# Nanobody changes at the helical face of a DUF4314 domain-containing protein

The surface this nanobody covers is a helical stretch near the N-terminus of a DUF4314 domain-containing protein, together with a neighbouring loop and strands. All structures and binding effects described here come from prediction, and none from experiment.

Target sequence: MKNRHTVVEALRALEGKRVELVEMKDPYTKLKPGTKGTVAFVDDMGTLHVDWDTGSKLGLVHGEDDYRVIK

Starting nanobody (VHH, 124 residues): QVQLQESGGGLVQAGGSLRLSCATSTHIESIDLMAWFRQAPGKEREFVAVLLVKQDFADYANSVKNRFTISRDNAKNTVYLQMNSLKPEDTAVYYCAARLNPEFYPSSERYENWGQGTQVTVSS

Modelled complex:
Amino acid sequence: MKNRHTVVEALRALEGKRVELVEMKDPYTKLKPGTKGTVAFVDDMGTLHVDWDTGSKLGLVHGEDDYRVIK
Amino acid sequence: QVQLQESGGGLVQAGGSLRLSCATSTHIESIDLMAWFRQAPGKEREFVAVLLVKQDFADYANSVKNRFTISRDNAKNTVYLQMNSLKPEDTAVYYCAARLNPEFYPSSERYENWGQGTQVTVSS
């Protein structure tokens, strides 16, 4: 089923933007608050696929994980 | 659930301005994002503007950047789209949309909500 008109497509405005992690919902994540990265792409589920400066590829789930947009 | 109602559309001459309103039936703080989309006859709906509520971040489609501004009034549960320097190619039905925050709506069956749309017509 196509999701071309879903509201989460608006999140694609974040592609290429810099973000800073505030808090992950998962308590066992190894990324620390304050870690910065660049949004590589946003998928159809609304997950931000981030190239973190630490080398991690851990995704951000909009609406669950806390982050801020640096730019 | 959550209701969205657009208003403020109409007929305006090129170069003019309009402010669209999107009234919500819930507090803005319980919404993940608010967005405006538009659809011209015979075309697919396209992204116009987004407000990421918690991040207090706004962005726009390139075609409207520097002409349109998204803003909010939390006390009125309303999001606005200020449209300046309007062009005939801005003619479309404008829709506001919202994604609800699952932390505020953990039992919701639907997190996406759409308004009915408001017509904007820009004459040359």
């Amino acid at each position: 089923m196509k999701n071309r008109h879903t509201v989460v497509e608006a999140l694609r405005a974040l592609e290429g933007k810099r973000v800073e992690l505030v808090e992950m919902k998962d308590p066992y994540t190894k990324l620390k608050p304050g870690t910065k990265g660049t949004v590589a792409f946003v998928d159809d589920m609304g997950t931000l696929h981030v190239d973190w400066d630490t080398g991690s590829k851990l995704g951000l789930v909009h609406g669950e994980d806390d982050y801020r947009v640096i730019k | 659930q959550v209701q969205l109602q657009e208003s403020g559309g109409g007929l305006v001459q090129a170069g003019g301005s309009l402010r669209l309103s999107c009234a919500t039936s819930t507090h803005i703080e319980s919404i993940d994002l608010m967005a405006w989309f538009r659809q011209a006859p015979g075309k697919e709906r396209e992204f116009v503007a987004v407000l990421l509520v918690k991040q207090d971040f706004a962005d726009y489609a390139n075609s409207v950047k520097n002409r349109f501004t998204i803003s909010r009034d939390n006390a009125k549960n309303t999001v606005y789209l200020q449209m300046n320097s309007l062009k005939p190619e801005d003619t479309a039905v404008y829709y506001c949309a919202a994604r609800l925050n699952p932390e505020f709506y953990p039992s919701s069956e639907r997190y996406e909500n759409w308004g009915q749309g408001t017509q904007v017509t820009v004459s040359s």

Numbering is sequential along each chain and follows no antibody scheme. Every change is made in the binder, and each round is compared with the parent, the best design up to that point.

## Round 1: tyrosine in place of Gln55, leucine in place of Glu112

Gln55 in CDR2 rests against target Tyr67, while Glu112 in CDR3 touches target Thr6 and Val7 and hydrogen-bonds to the Val7 backbone. Computed binding goes down sharply, and no reliable pose emerges. Leucine's side chain cannot make that hydrogen bond, which may be part of the cost.

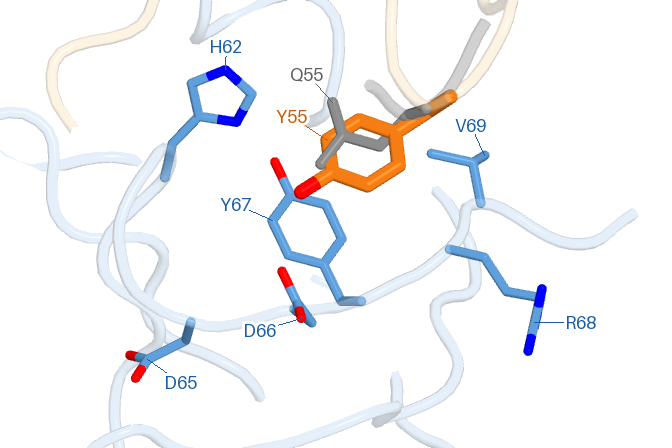
Tyrosine in place of Gln55 near target Asp66, Tyr67 and Val69, with the old side chain gray, the new one orange and the target blue. Dashes in these pictures mark polar contacts in a single prediction; the description keeps to bonds found in a majority of the models.

## Round 2: histidine in place of Leu33, glutamine in place of Leu52

Leu33 in CDR1 lies on target Val7 and Leu11, and Leu52 in CDR2 meets target Leu11, Leu14 and His62. The variant ranks far lower and has no dependable placement. Two polar side chains probably suit this oily patch poorly.

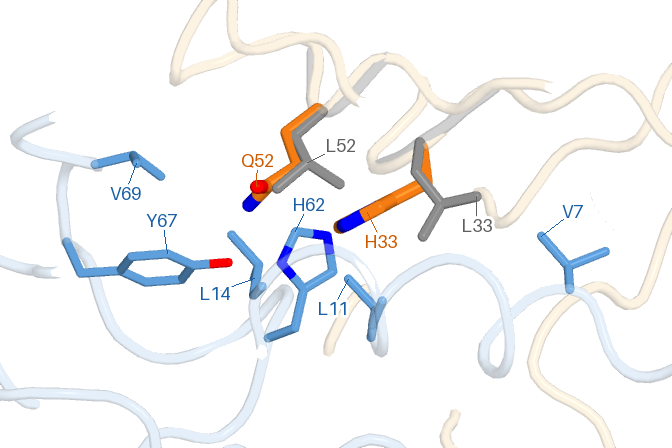
Histidine in place of Leu33 and glutamine in place of Leu52, overlaid on the parent's pose near target Val7, Leu11 and Leu14.

## Round 3: tyrosine in place of Leu52, histidine in place of Arg99

Leu52 sits among target Leu11, Leu14 and His62, and Arg99 in CDR3 leans on target Val8. Computed binding goes down steeply, leaving the pose uncertain. Tyrosine may be too bulky for the leucine's niche, though the two changes cannot be separated.

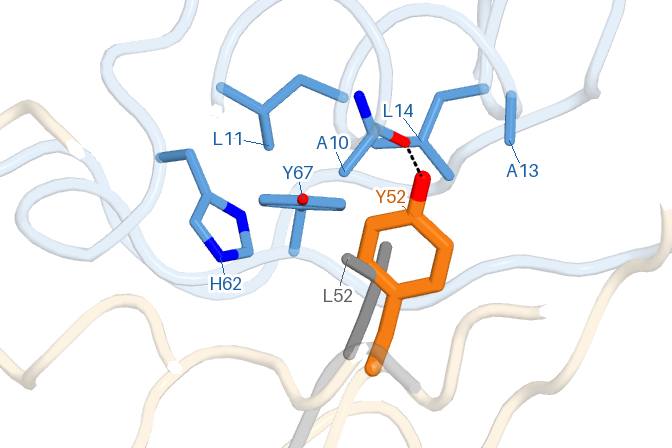
Tyrosine in place of Leu52 near target Leu11, Leu14 and His62.

## Round 4: aspartate in place of Phe57, serine in place of Glu103

Phe57 in CDR2 covers target Leu14 and Val69, whereas Glu103 in CDR3 only grazes target Lys25, Gly63 and Glu64. This pair ranks much lower, with no trustworthy pose. Stripping water from a carboxylate beside hydrophobic residues is a plausible penalty.

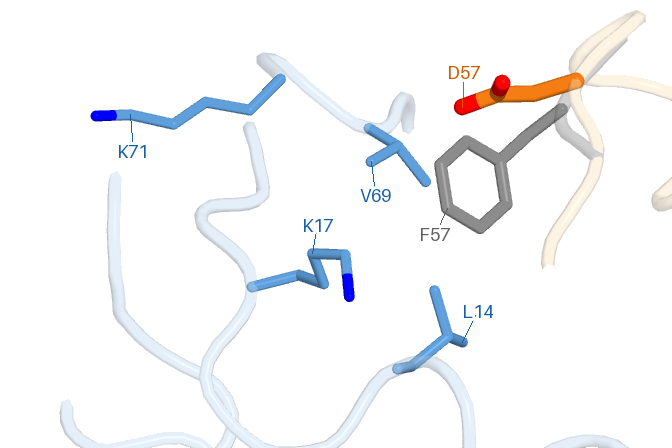
Aspartate in place of Phe57, overlaid on the parent's pose near target Leu14, Lys17 and Val69.

## Round 5: isoleucine in place of Leu33, methionine in place of Phe57

Leu33 contacts target Val7 and Leu11, and Phe57 contacts target Leu14 and Val69. Computed binding holds about level, so the parent stays. The new residues keep those partners, with Ile33 also reaching target His62 and Met57 reaching target Lys17. Similar hydrophobic coverage probably explains the tie.

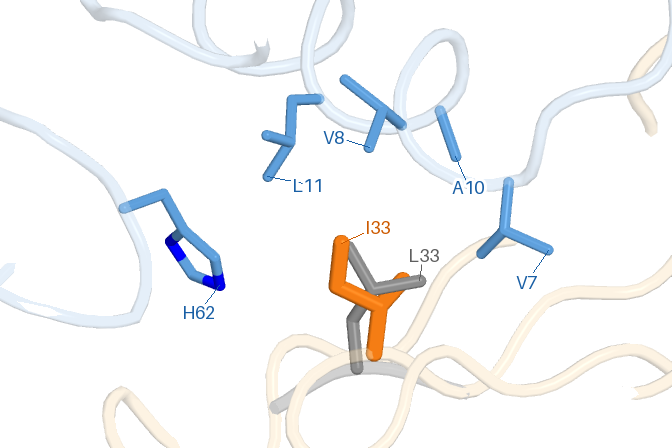
Isoleucine in place of Leu33 near target Val7, Leu11 and His62.

## Round 6: asparagine in place of Asp32, threonine in place of Ala35

Within CDR1, Asp32 lies against target His62 and Ala35 just brushes target Ala10. The design ranks lower, and its placement is unclear. A carboxylate may partner the histidine better than a neutral amide does.

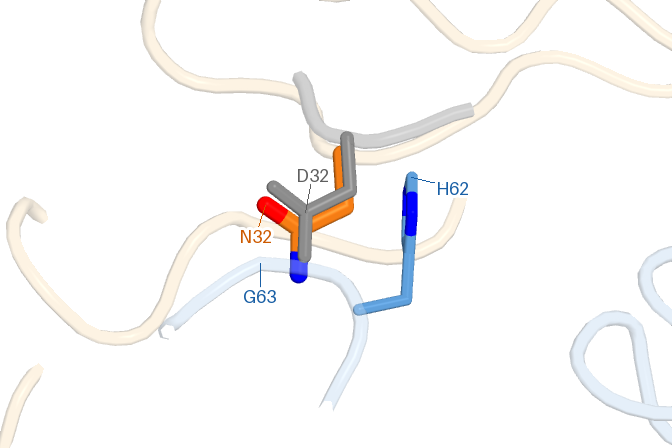
Asparagine in place of Asp32 near target His62 and Gly63.

## Round 7: tyrosine in place of Ala35, isoleucine in place of Val50

Ala35 hardly reaches target Ala10, on which Val50 in CDR2 rests. Computed binding goes down. Tyr35 now touches target Thr6, Val7 and Ala10, and Ile50 adds target Leu11, but binder Asp59 and Trp114 lose their packing on target Ala13 and Val7. The added bulk may prop the surfaces apart.

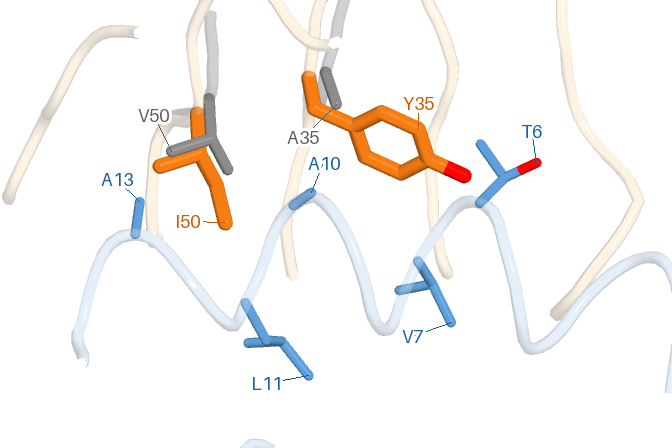
Tyrosine in place of Ala35 and isoleucine in place of Val50 near target Val7, Ala10 and Leu11.

## Round 8: serine in place of Asp32, leucine in place of Glu112

Asp32 adjoins target His62, and Glu112 lies along target Thr6 and Val7, bonding to the latter's backbone. The result ranks lower and lacks a well-defined pose. Each change has now accompanied, or resembles, an earlier loss, which suggests that one or both carboxylates help.

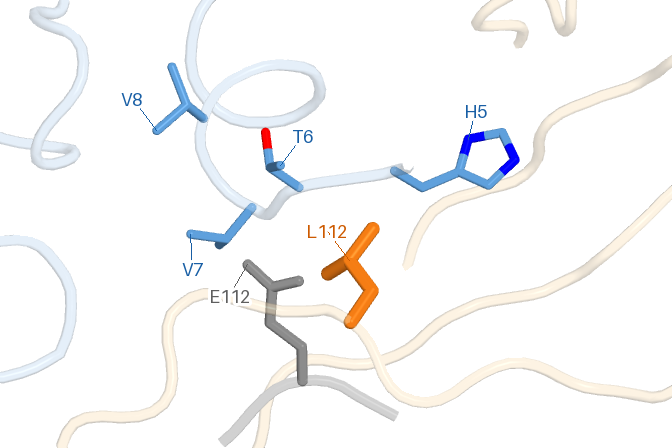
Leucine in place of Glu112 near target Thr6, Val7 and Val8.

## Round 9: lysine in place of Gln55, leucine in place of Phe57

These CDR2 positions touch target Tyr67 (Gln55) and target Leu14 and Val69 (Phe57). Computed binding goes down, with no pose firm enough to show why.

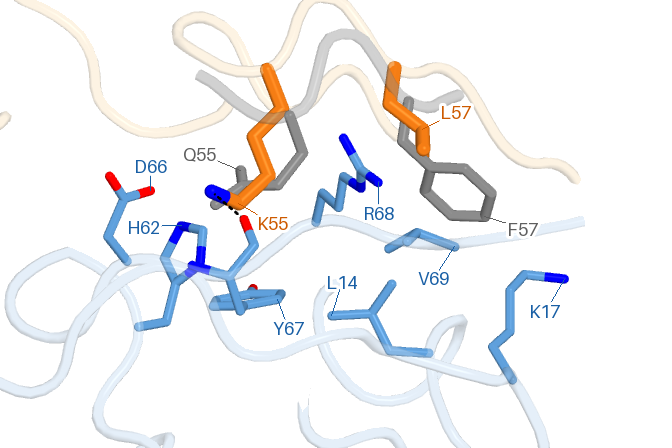
Lysine in place of Gln55 and leucine in place of Phe57 near target Leu14, Tyr67 and Val69.

## Round 10: leucine in place of Phe57, serine in place of Ala97

Phe57 spans target Leu14 and Val69, and Ala97 in CDR3 skims target Val7. The variant ranks lower. It adopts a different pose, where Leu57 only grazes target Lys17 and Ser97 has no lasting contact. Branched leucine may fit here less well than flexible methionine, but it is never tested alone.

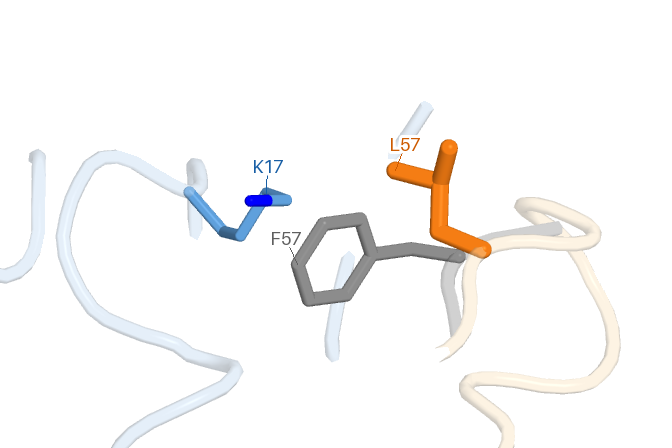
Leucine in place of Phe57 near target Lys17, with the parent overlaid on the new pose.

## Round 11: alanine in place of Asp59, tryptophan in place of Ala98

Asp59 in CDR2 touches target Ala13 and forms a salt bridge with target Lys17, while Ala98 in CDR3 scarcely meets target Val7. Computed binding goes up, and this design becomes the parent. Ala59 and Trp98 make only glancing contacts, but binder Arg99 gains a hydrogen bond to the target His62 backbone. The salt bridge may not have repaid the cost of holding a charge against the helix.

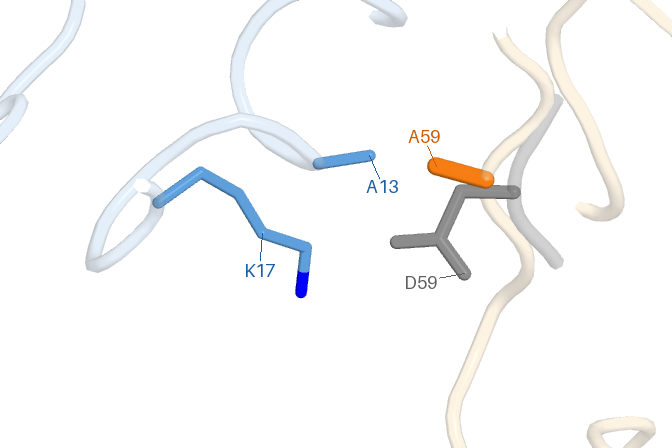
Alanine in place of Asp59 near target Ala13 and Lys17.

## Round 12: tyrosine in place of Leu33, phenylalanine in place of Val50

Leu33 and Val50 face the target helix around Val7, Ala10 and Leu11. The pair ranks far lower, and the prediction settles on no pose. Two aromatic rings probably overfill the space.

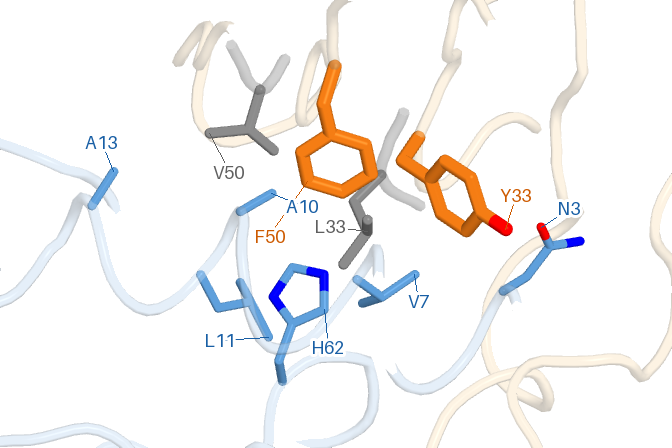
Tyrosine in place of Leu33 and phenylalanine in place of Val50 near target Val7, Ala10 and Leu11.

## Round 13: proline in place of Leu33, tyrosine in place of Ala97

Leu33 presses on target Val7 and Leu11, and Ala97 lightly touches Val7. Computed binding goes down a long way. In a shifted pose, Tyr97 meets target Thr6 and Val7, but Pro33 makes no steady contact and binder Arg99 loses its bond to target His62. Proline may both uncover the helix and distort CDR1.

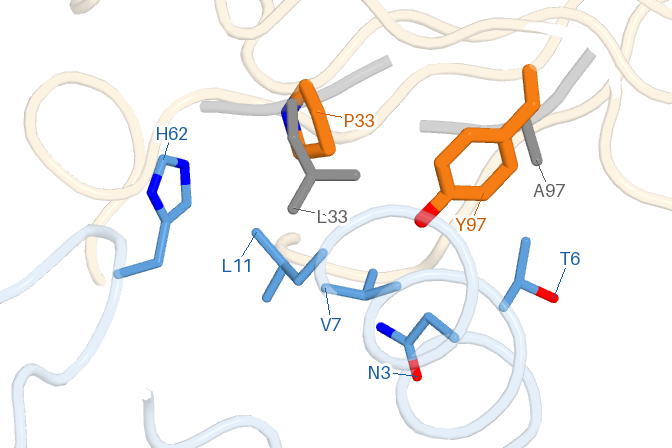
Proline in place of Leu33 and tyrosine in place of Ala97 near target Thr6, Val7 and Leu11.

## Round 14: isoleucine in place of Trp98, leucine in place of Glu109

In CDR3, Trp98 grazes target Val7 and Glu109 has no regular partner. The design ranks higher and takes over as parent. The pose shifts, leaving Ile98 without steady contact, while Leu109 nestles against target Val8 and Met45 and forms a backbone-to-backbone hydrogen bond with Val7. Hydrophobic packing may hold the loop where its main chain can pair with the target.

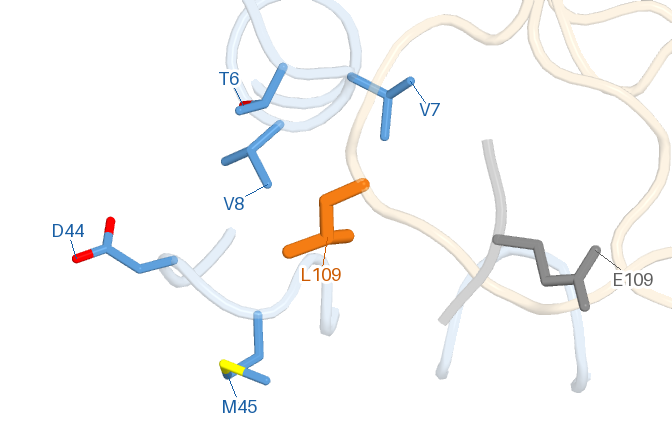
Leucine in place of Glu109 near target Val7, Val8 and Met45, with the parent overlaid on the new pose.

## Round 15: tyrosine in place of Arg110, phenylalanine in place of Tyr111

Further along CDR3, Arg110 brushes target Val7, and Tyr111 lies across target His5, Thr6 and Val7. Computed binding goes up, so both changes carry forward. Tyr110 lies against target Arg4 and His5, hydrogen-bonding to the latter. Phe111 covers target Thr6, Val7 and Ala10, and its backbone bonds to Thr6. Removing a positive charge near Arg4 may help, as may a less polar ring against the helix.

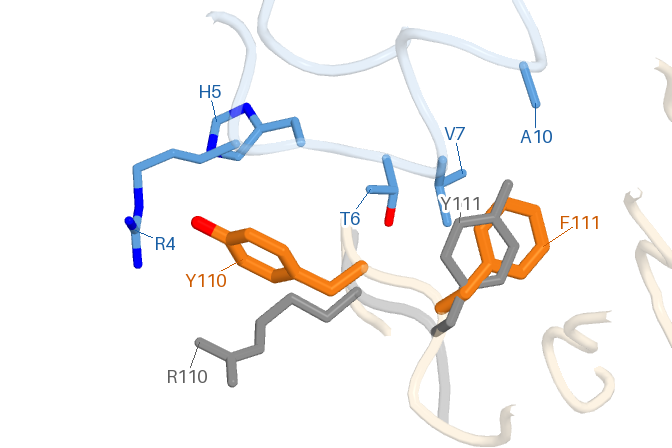
Tyrosine in place of Arg110 and phenylalanine in place of Tyr111 near target Arg4, His5, Thr6 and Ala10.

## Round 16: asparagine in place of Pro102, aspartate in place of Phe111

Pro102 in CDR3 touches target Gly63, and Phe111 sits over target Thr6, Val7 and Ala10. The variant ranks much lower. The pose moves, and neither new residue keeps a steady contact. Trading a hydrophobic ring for a charge is a likely cause, and losing proline may also loosen the loop.

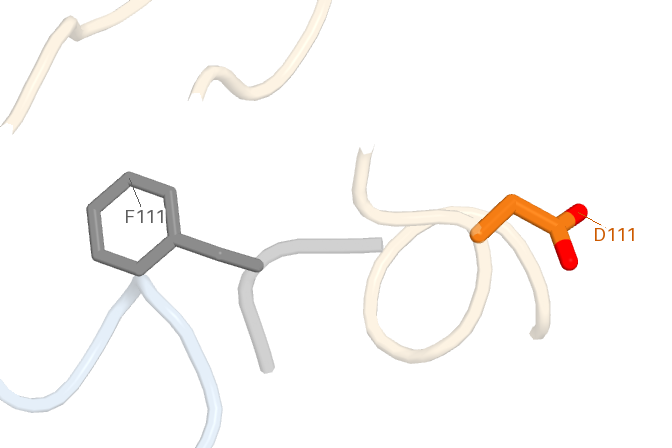
Aspartate in place of Phe111, with the parent overlaid on the new pose and no target residue close enough to draw.

## Round 17: serine in place of Glu29, aspartate in place of Ala59

Glu29 in CDR1 has no stable contact, and Ala59 now rests on target Ala13. Computed binding goes down heavily. Ser29 also stays clear of the target, and Asp59 meets Ala13 without recovering its salt bridge. Together with round 11, this suggests that aspartate is costly here, although neither round isolates it.

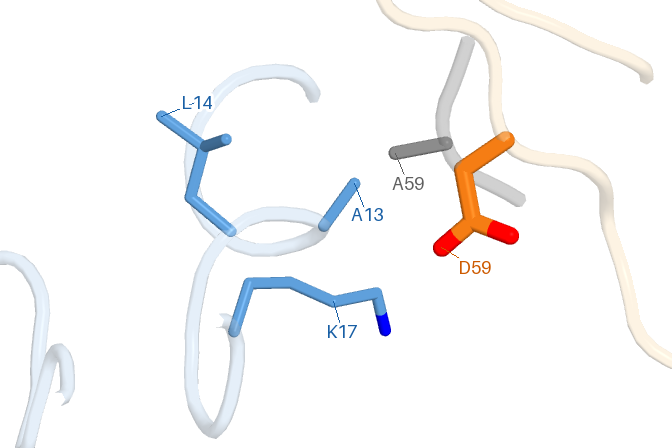
Aspartate in place of Ala59 near target Ala13, Leu14 and Lys17.

## Round 18: glycine in place of Phe57, histidine in place of Arg99

Phe57 contacts target Leu14, Lys17 and Val69, and Arg99 now leans on target Val7. This combination ranks higher and is the new parent. Gly57 only skims Val69, His99 keeps the Val7 contact, and binder Arg45 gains a hydrogen bond to the target Asn3 backbone. The contacts do not clearly explain the gain, though glycine may let CDR2 settle differently. His99 also appeared in round 3, so that loss may reflect Tyr52 or the earlier parent.

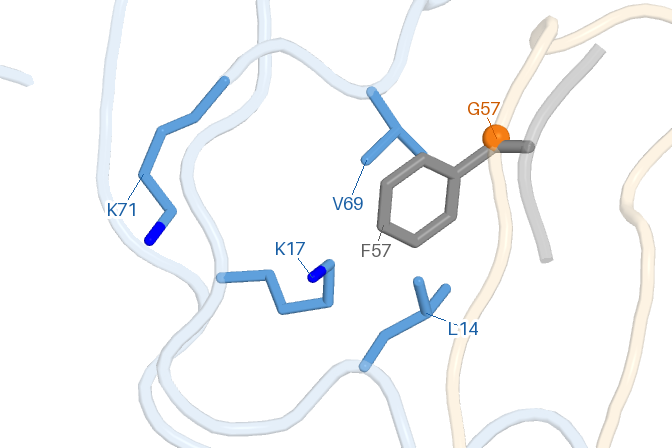
Glycine in place of Phe57 near target Leu14, Lys17 and Val69.

## Round 19: threonine in place of Asp32, methionine in place of Tyr110

Asp32 touches and hydrogen-bonds to target His62, while Tyr110 lies on target Arg4 and Thr6. Computed binding goes down. Met110 still reaches target Arg4 and picks up His5, but Thr32 hardly meets His62. The missing hydrogen bond may matter, since every replacement of Asp32 accompanies a loss.

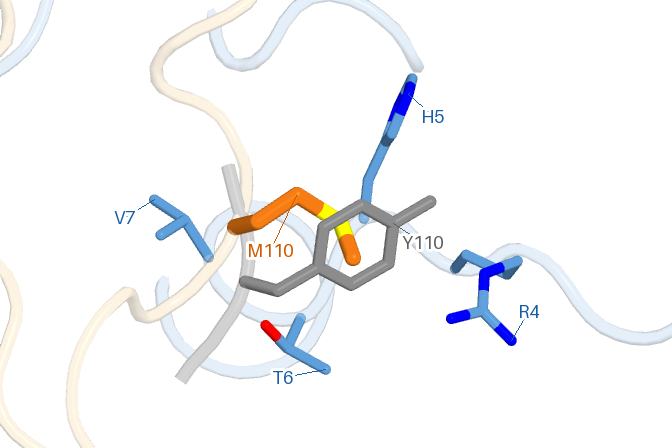
Methionine in place of Tyr110 near target Arg4, His5 and Thr6.

## The final design

The best design overall comes from round 18. It carries Gly57, Ala59, Ile98, His99, Leu109, Tyr110 and Phe111, ranks far higher than the start, and has a confidently predicted interface.

Final sequence: QVQLQESGGGLVQAGGSLRLSCATSTHIESIDLMAWFRQAPGKEREFVAVLLVKQDGAAYANSVKNRFTISRDNAKNTVYLQMNSLKPEDTAVYYCAIHLNPEFYPSSLYFENWGQGTQVTVSS

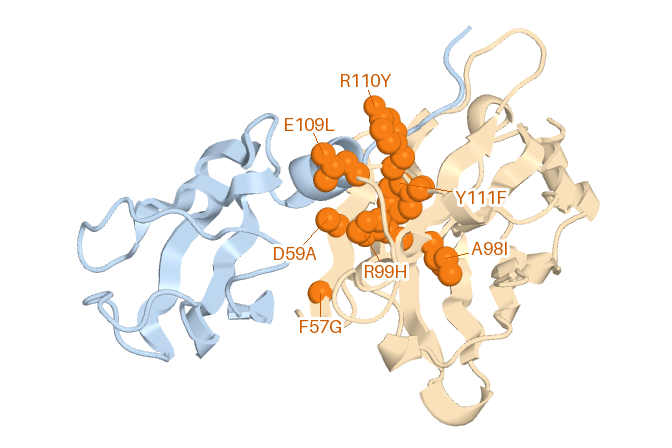
The final complex, with the target pale blue, the binder pale orange and side chains that differ from the start as orange spheres.

## What this target wants from a binder

The predictions favor modest aliphatic side chains along the target helix: binder Leu33 (or isoleucine) on Val7 and Leu11, Val50 on Ala10, Leu52 on Leu14, and Ala59 on Ala13 and Leu14. Binder position 57 need not be large, as glycine serves in the final design.

Near the target's N-terminus, the predictions favor hydrophobic and aromatic residues in CDR3. Binder Leu109 and Phe111 pair their backbones with target Val7 and His5, Phe111 covers the start of the helix, and Tyr110 lies on target Arg4 and Thr6. Framework Phe37, Arg45 and Trp114 gather around target His5.

Polar contacts complete the modelled interface: binder Asp32 with target His62, and salt bridges from binder Lys54 to target Asp66 and binder Glu112 to target Arg4. Binder Gln55 rests on target Tyr67.

The predictions argue against aspartate at binder positions 57, 59 and 111, aromatic rings at 33, 35, 50 and 52, proline at 33, and giving up Asp32 or Glu112. Because every change is tested in a pair, these preferences remain inferences.